Researcher: The target is an acyltransferase from Alphaproteobacteria, possibly just one domain of it: MLNEFVHIWGGGGVEIGTDTLIAAHVVITSVTHDVNGLSENRLYRDTIIRQPVLIGSNVWVGSNAVILPGVTIGDGSVIAAGAVVTRDVAPRTLVAGVPARFVRTLGASRTLPSDTCSCR

The starting design is a 72-residue minibinder: PIRIQPINPNEADDPYANQQITPSDAQGPSPRDIATGMFLARSLARQKRAAGRPARLEAEIDDDGNFIIRVQ

Backbone model:
């Protein structure tokens, strides 16, 4: 309870959908610096990239995960603990690792099977 | 749904700028969104304090009726 917190850098914007769970020690950043931004007389600290992070609804972000600028996480997805998410995550998808990679699709479809009566 | 962004957009490059948590659609946040927003606001406040900055949480309803949580 007492030591649960996350880090959010919202300079590029962060949106979080309904019923999403963010576990302890998650980092969400919508700002970074440009590794290709050096020129004469320019420091990395002067190279700012802002790209929004969009986290959908009913997403579970595991402890110590890192979400990088410009990432969209689809509804119903799970980010495994400790993952570093560098790319968009499709809905209902489990990703894990550094960098995060697809593990498997989650959940059963809520649509009726195709062989049900088509009264609907 | 909720949005987190700097209160002053000219301070977006300051990682510890004052931030606000606002509804992200016209229907306004659900009670669960408000609870999530309060958790994130406490985290932002701790983040600022760890960097040696003051932090105060304020929740209000603005002139347009939107629920706003400010971390200043």

Where do they meet?

Modeller: The binder's first strand pairs with target Val14 and Ile16. Its helix lies across target Glu4 to Trp9 and reaches Thr18 and Asp19, while a binder loop approaches target Trp9, Ile48 and Arg50. Every structure and binding effect here is a model's prediction, with no assay behind it. Mutations are always in the binder, and each trial is compared with the parent, the best design so far.

Researcher: The first trial is p.Pro1Arg/p.Ile4Met/p.Gln19Ala. Ile4 rests against target Ile8 and Val14, Pro1 grazes Ile16 to Thr18, and Gln19 grazes Ile8 and Gly10. Stronger binder than the parent, or weaker?

Modeller: Much weaker, by prediction, with no reliable pose. Flexible methionine may brace the paired strands less well than branched isoleucine, but the three mutations can't be separated.

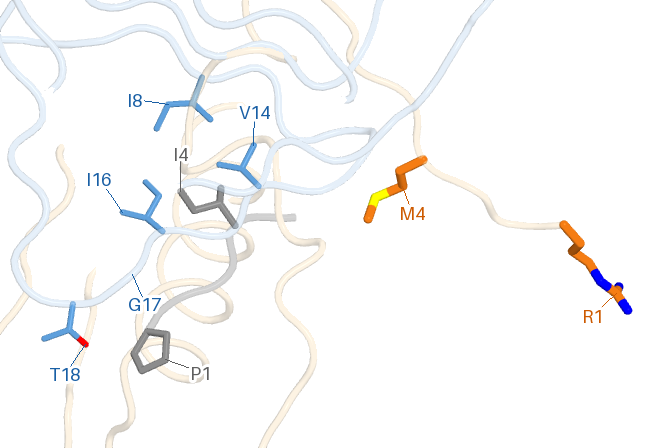
Mutations p.Ile4Met/p.Pro1Arg, overlaid on the parent's pose near target Ile8, Val14 and Ile16, with old side chains gray, new ones orange and target residues blue. Throughout, dashed lines are the polar contacts of just the one model drawn; some don't hold up in repeat predictions, and the text doesn't count them.

Researcher: In the helix, Leu40 touches target Ile8, and Gln47 touches His7 and Trp9 while hydrogen-bonding to the Ile8 backbone. Does p.Pro1Phe/p.Leu40Ile/p.Gln47Pro help or harm?

Modeller: It harms predicted binding badly, leaving the placement uncertain. Proline can't supply that hydrogen bond, and both it and isoleucine suit a helix less well, which may contribute.

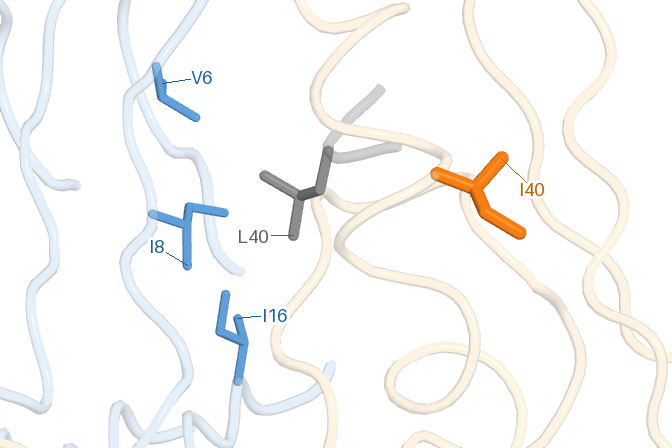
Mutation p.Leu40Ile, overlaid on the parent's pose beside target Val6, Ile8 and Ile16.

Researcher: Arg3 forms a salt bridge with target Glu15, and Leu44 leans on Ile8. Does p.Arg3Tyr/p.Leu44Val affect binding?

Modeller: It seems to: predicted binding weakens sharply, and no clear pose emerges. Tyrosine has no charge to offer Glu15, and the shorter valine may fall short of Ile8.

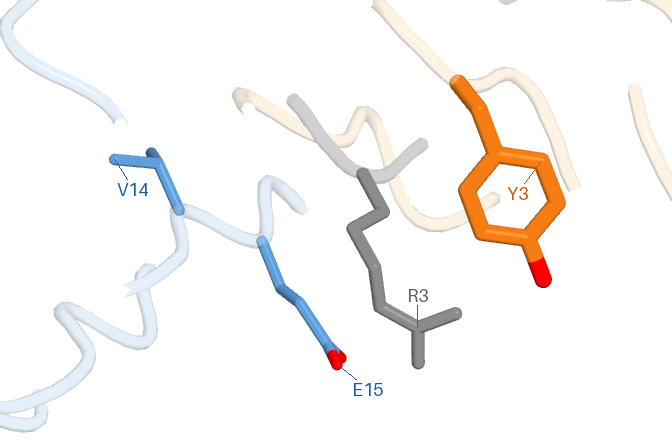
Mutation p.Arg3Tyr, overlaid on the parent's pose near target Val14 and Glu15.

Researcher: Arg46 lies against target Phe5. What's the outcome of p.Leu40Lys/p.Arg46Lys/p.Gln47Ile, which also revisits the contacts with Ile8, His7 and Trp9?

Modeller: A large predicted reduction, without a dependable pose. One plausible cost is putting lysine's charge where leucine covers the nonpolar Ile8.

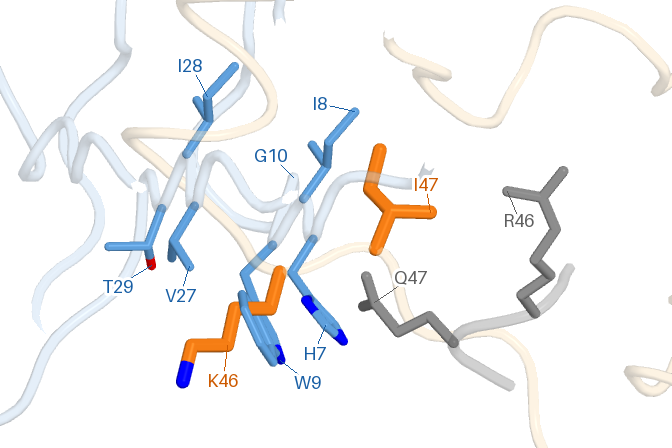
Mutations p.Gln47Ile/p.Arg46Lys, overlaid on the parent's pose near target His7, Ile8 and Trp9.

Researcher: Gln5 skims target Gly10, Ala12 meets Gly11, and Asp13 touches Ile48 and pairs with Arg50. How does p.Gln5Leu/p.Ala12Asp/p.Asp13Glu rank?

Modeller: Below the parent in predicted binding, and the model can't place it with certainty. Extra acid near Arg50 looks attractive, but the loop may lack room for larger side chains.

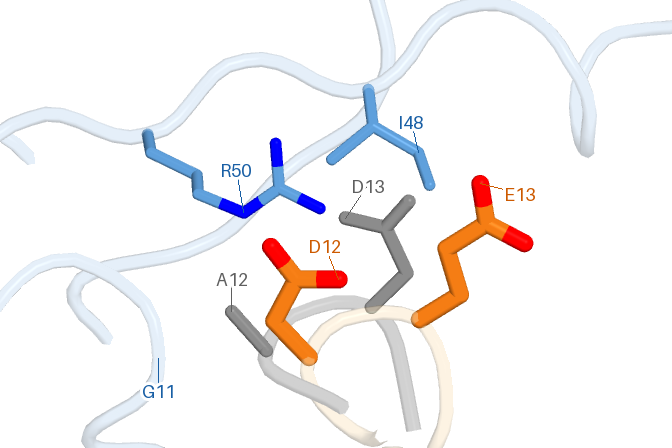
Mutations p.Ala12Asp/p.Asp13Glu near target Gly11, Ile48 and Arg50.

Researcher: Pro15 sits on target Trp9, Gln47 holds the His7 to Trp9 stretch, and Glu60 has no lasting contact. Keep or toss p.Pro15Gln/p.Gln47Met/p.Glu60Arg?

Modeller: Keep; predicted binding improves, making this the parent. Gln15 touches Trp9 and hydrogen-bonds to His7, Met47 lies against Phe5 and His7, and Arg60 stays clear. Binder Ala12 gains a backbone hydrogen bond to Trp9, though Asp13 loses its salt bridge. A better-seated loop could explain the gain, but no mutation is isolated.

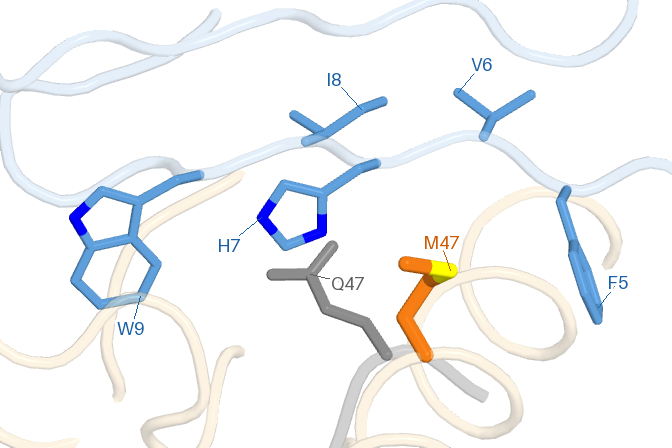
Mutation p.Gln47Met beside target Phe5, His7 and Trp9.

Researcher: Besides Gln15 on target His7 and Trp9, Glu11 brushes Trp9, and Gln19 now touches Trp9 and bonds to the Ile8 and Gly10 backbone. Is p.Glu11Asp/p.Gln15Pro/p.Gln19Thr stronger or weaker?

Modeller: Far weaker in the model. Pro15 still contacts His7 and Trp9, but Asp11 and Thr19 lose touch, and binder Pro6, Ala12 and Ala17 give up interactions with Trp9. The grip around that tryptophan seems to loosen.

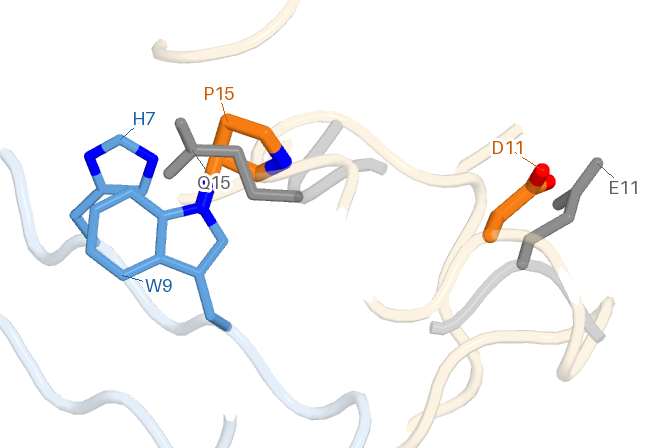
Mutations p.Gln15Pro/p.Glu11Asp near target His7 and Trp9.

Researcher: Asp14 just reaches target Trp9, next to Gln15's contacts, and Phe39 meets Glu4. Tell me plainly whether p.Asp14Ile/p.Gln15Gly/p.Phe39His helps or harms.

Modeller: It harms, heavily, by prediction. With no trustworthy pose I can only suggest that glycine removes a side chain from His7 and Trp9 and slackens the loop.

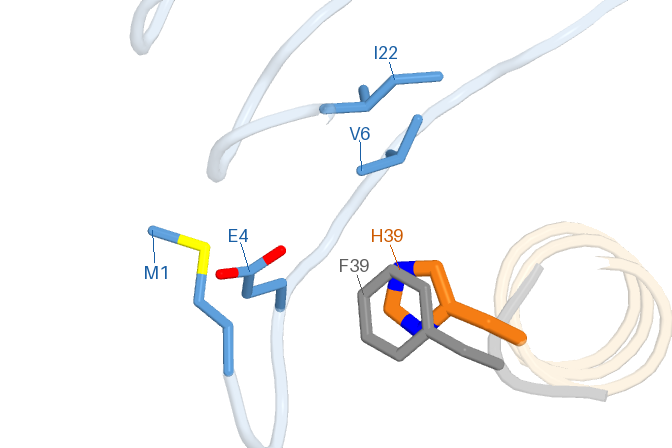
Mutation p.Phe39His, overlaid on the parent's pose near target Glu4, Val6 and Ile22.

Researcher: Ala12 sits against target Gly11 and Arg50, Gln19 bonds to the target backbone, and Arg46 touches Asn3 and Phe5 and bonds to the Glu4 backbone. Does p.Ala12Trp/p.Gln19Tyr/p.Arg46Val change binding?

Modeller: It appears to: computed binding drops steeply, and the pose is unresolved. Two bulky rings may crowd the region around Trp9, while valine lacks arginine's reach.

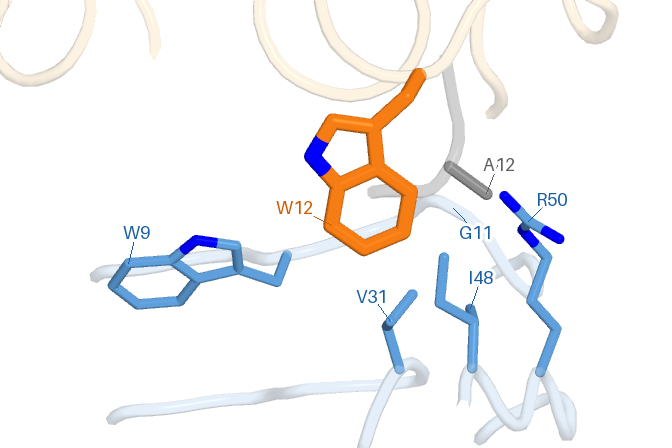
Mutation p.Ala12Trp near target Trp9, Gly11 and Arg50.

Researcher: What comes of p.Ile4Met/p.Phe39Lys/p.Arg46Leu? The old residues cover target Ile8 and Val14, Glu4, and Asn3 to Phe5, respectively.

Modeller: A large predicted loss, with no convincing placement. Methionine at 4 recurs in a losing variant, again in company, so it is only a suspect.

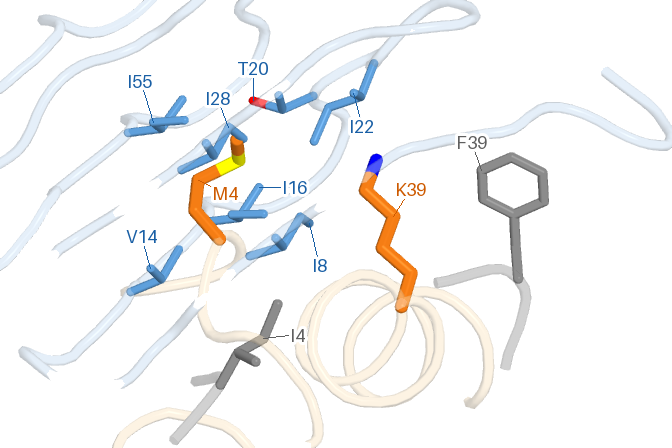
Mutations p.Ile4Met/p.Phe39Lys, overlaid on the parent's pose near target Ile8, Val14 and Ile22.

Researcher: Thr22 and Pro23, in the binder's second strand, make no persistent target contact. Where does p.Thr22Ile/p.Pro23Val rank?

Modeller: Above the parent in predicted binding, so it takes over. Neither new residue contacts the target steadily. Elsewhere, binder Ile4 gains Ile16, and Phe39 and Ser43 gain Val6, while Pro6 and Ala17 leave Trp9. Isoleucine and valine favor strands, so a steadier fold is possible, but the contacts don't settle it.

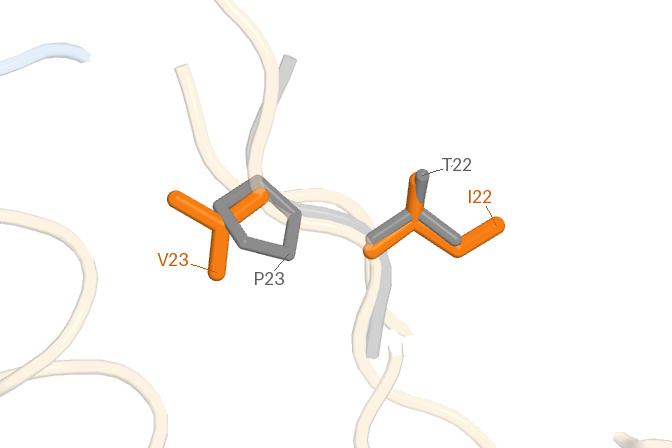
Mutations p.Thr22Ile/p.Pro23Val, with no target residue close enough to draw.

Researcher: Gln5 skims target Gly10, Gln15 bonds to His7 and touches Trp9, and Asp33 meets Thr18. Keep or toss p.Gln5Arg/p.Gln15Met/p.Asp33Asn?

Modeller: Toss; predicted binding is much worse. Arg5 bonds to the Val14 backbone and Asn33 to Thr18. Met15 retains Trp9 but not the His7 bond, binder Tyr16 leaves His7, and Ala12 loses its bond to Trp9. The loop's losses may outweigh the new bonds.

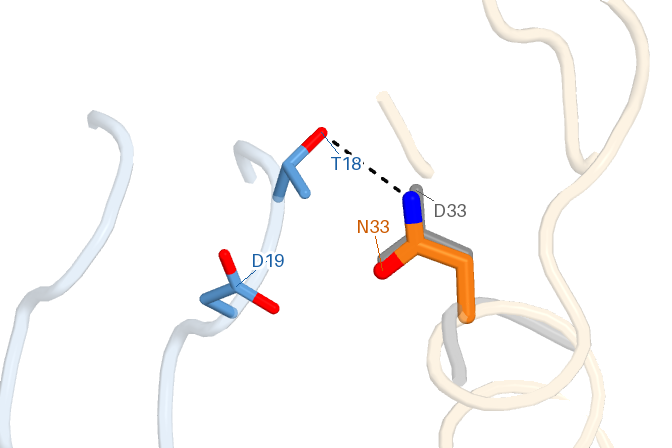
Mutation p.Asp33Asn beside target Thr18 and Asp19.

Researcher: Ala12 touches target Gly11 and Arg50 and has its backbone bond to Trp9, and Arg46 rests on Phe5. Does p.Ala12Ser/p.Arg46Glu give a stronger or weaker binder?

Modeller: A weaker one, as modelled. Ser12 keeps those contacts and adds a hydrogen bond to Arg50, and Glu46 still touches Phe5. That doesn't explain the loss, though a negative charge near target Glu4 could be unfavorable.

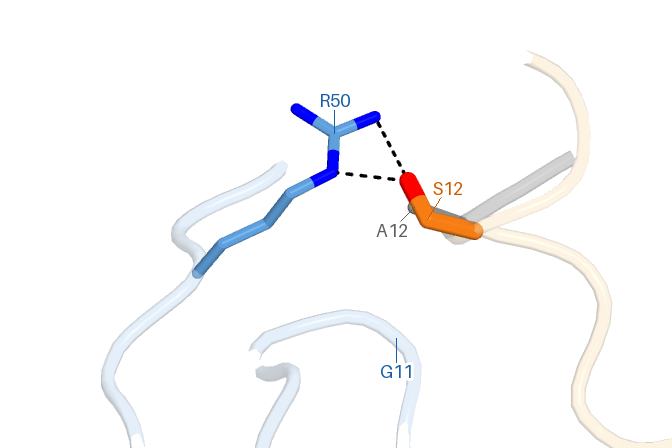
Mutation p.Ala12Ser near target Gly11 and Arg50.

Researcher: Does p.Gln15Pro/p.Arg46Met help or harm, given Gln15's hold on target His7 and Trp9, and Arg46's on Phe5?

Modeller: It harms predicted binding. Pro15 keeps Trp9 and Met46 keeps Phe5, but the His7 hydrogen bond disappears. Either that or the missing positive charge could matter.

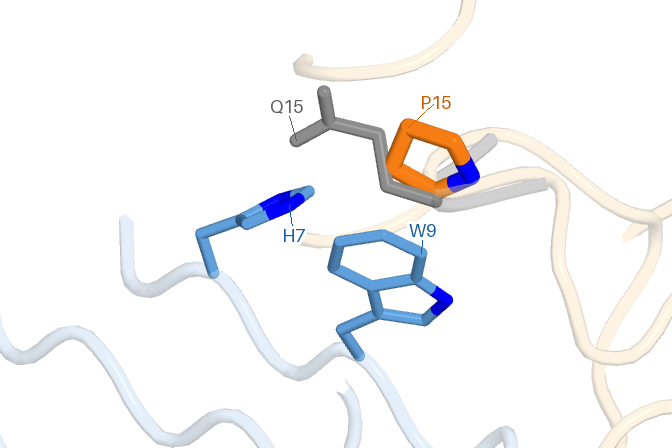
Mutation p.Gln15Pro beside target His7 and Trp9.

Researcher: Pro1 grazes target Glu15 to Thr18, and Met47 lies on Phe5 and His7. Is binding affected by p.Pro1His/p.Met47Phe?

Modeller: It seems so: the prediction is weaker. His1 hydrogen-bonds to Glu15, but Phe47 retains only His7, which binder Tyr16 no longer touches. A rigid ring may fit here less well than a flexible chain.

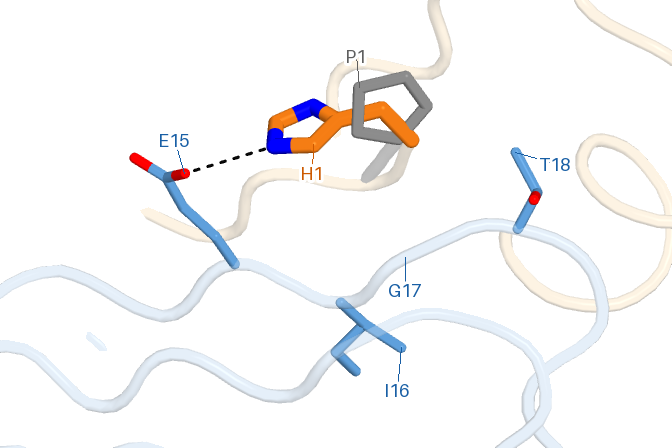
Mutation p.Pro1His near target Glu15, Ile16 and Thr18.

Researcher: Arg3 touches target Glu15, Ile4 covers Ile8, Val14 and Ile16, and Pro6 sits on Gly10 and Gly11. What's the outcome of p.Arg3Gln/p.Ile4Phe/p.Pro6Ser?

Modeller: A steep predicted reduction. Gln3 and Phe4 keep the same partners, but Ser6 hardly reaches the glycines. In the helix, Arg32 leaves target Asp19, and Phe39 and Ser43 leave Val6. The larger Phe4 might be nudging the helix away.

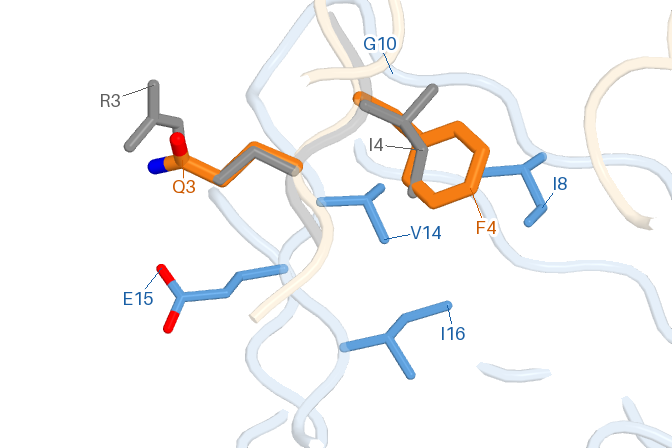
Mutations p.Ile4Phe/p.Arg3Gln near target Ile8, Val14, Glu15 and Ile16.

Researcher: Gln19 bonds to the backbone of target Ile8 and Gly10, Phe39 touches Val6, and Met47 touches Phe5 and His7. How does p.Gln19Met/p.Phe39Arg/p.Met47Gln rank?

Modeller: Above the parent by prediction, and it becomes the new one. Arg39 hydrogen-bonds to the backbone of Glu4, Ile22 and Ala23. The restored Gln47 regains Trp9 and the Ile8 backbone bond. Met19 simply rests on Gly10, and Ala12 loses its Trp9 bond. Arginine's ability to reach several carbonyls may help, and would set it apart from histidine and lysine here, but the credit is shared.

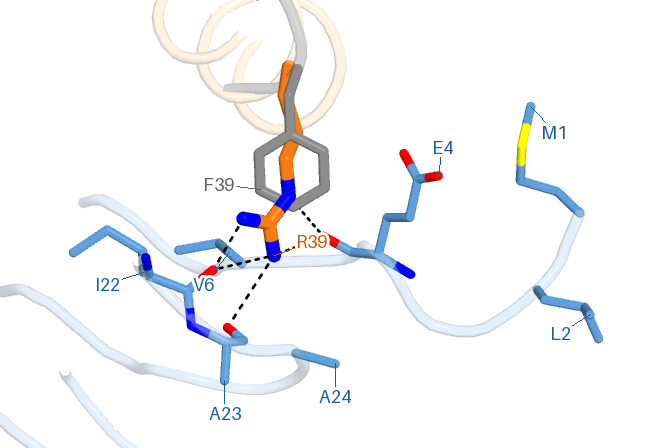
Mutation p.Phe39Arg near target Glu4, Ile22 and Ala23.

Researcher: Asp33 touches target Thr18 and bonds to the backbone of Asp19, despite their like charges. Leu40 covers Ile8, and Arg46 covers Phe5. Keep or toss p.Asp33Glu/p.Leu40Val/p.Arg46Ile?

Modeller: Toss; modelled binding worsens greatly. Glu33 retains only Thr18, Val40 touches Leu2 instead of Ile8, Ile46 loses contact, and Arg39's backbone bonds vanish. Two residues that branch close to the backbone may unsettle or shift the helix.

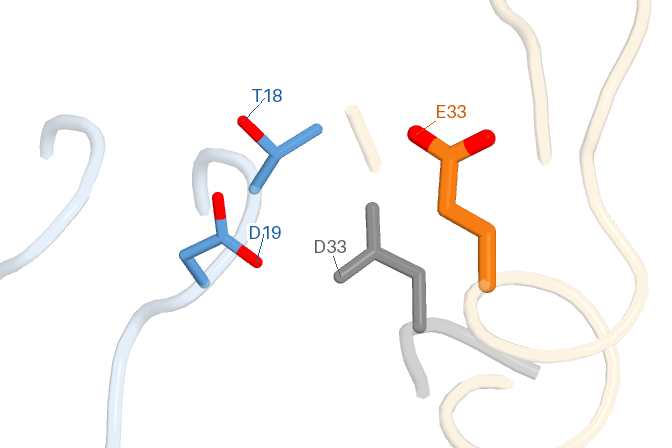
Mutation p.Asp33Glu beside target Thr18 and Asp19.

Researcher: Arg3, Met19 and Arg46 touch target Glu15, Gly10 and Phe5, respectively. Is p.Arg3Ala/p.Met19Leu/p.Arg46Asp stronger or weaker?

Modeller: Weaker, the model predicts. Leu19 and Asp46 keep their partners, while Ala3 scarcely reaches Glu15. Losing two positive charges and adding a negative one probably suits this acidic site poorly.

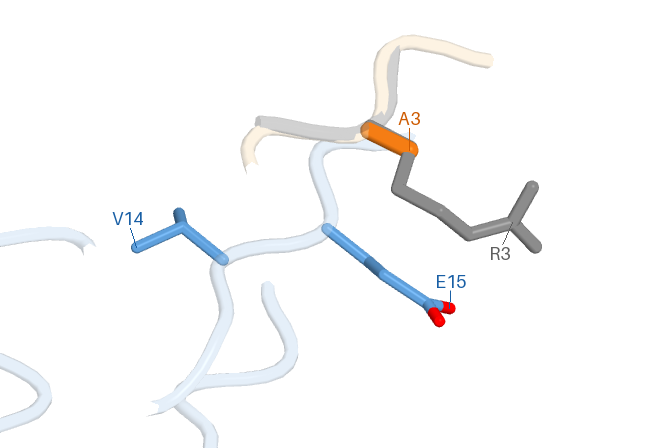
Mutation p.Arg3Ala near target Val14 and Glu15.

Researcher: Which design is best overall?

Modeller: The one carrying p.Pro15Gln/p.Gln19Met/p.Thr22Ile/p.Pro23Val/p.Phe39Arg/p.Glu60Arg, with Gln47 restored. It has a well-defined modelled interface and is predicted to bind far better than the start: PIRIQPINPNEADDQYANMQIIVSDAQGPSPRDIATGMRLARSLARQKRAAGRPARLEARIDDDGNFIIRVQ

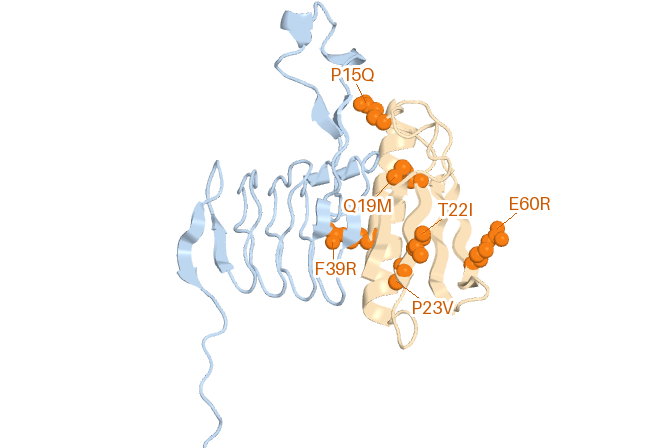
The final complex, with the target pale blue, the binder pale orange and side chains that differ from the start as orange spheres.

Researcher: So what does this target want from a binder?

Modeller: The predictions favor backbone pairing of binder Ile2 and Ile4 with target Ile16 and Val14, and aliphatic cover for target Ile8 from Ile4 and Leu40. They favor polar helix residues that bond to the target backbone: Asp33, Arg39, Ser43 and Gln47, although methionine at 47 also appears in improved designs. Arginines at 3, 32 and 42 face target Glu15, Asp19 and Glu4, and Arg46 lies on Phe5. Around the loop, the favored pattern is a small Ala12, Asp13 paired with target Arg50, Gln15 and Tyr16 against Trp9, and Met19 on Gly10. Strand-forming residues at 22 and 23 seem to help indirectly.

The predictions disfavor replacing Arg3, Ile4, Leu40 or Arg46, enlarging Ala12, and putting proline or beta-branched residues at the helix's contact positions. Every trial combines mutations, so these are patterns rather than isolated effects, and a new hydrogen bond alone does not ensure better predicted binding.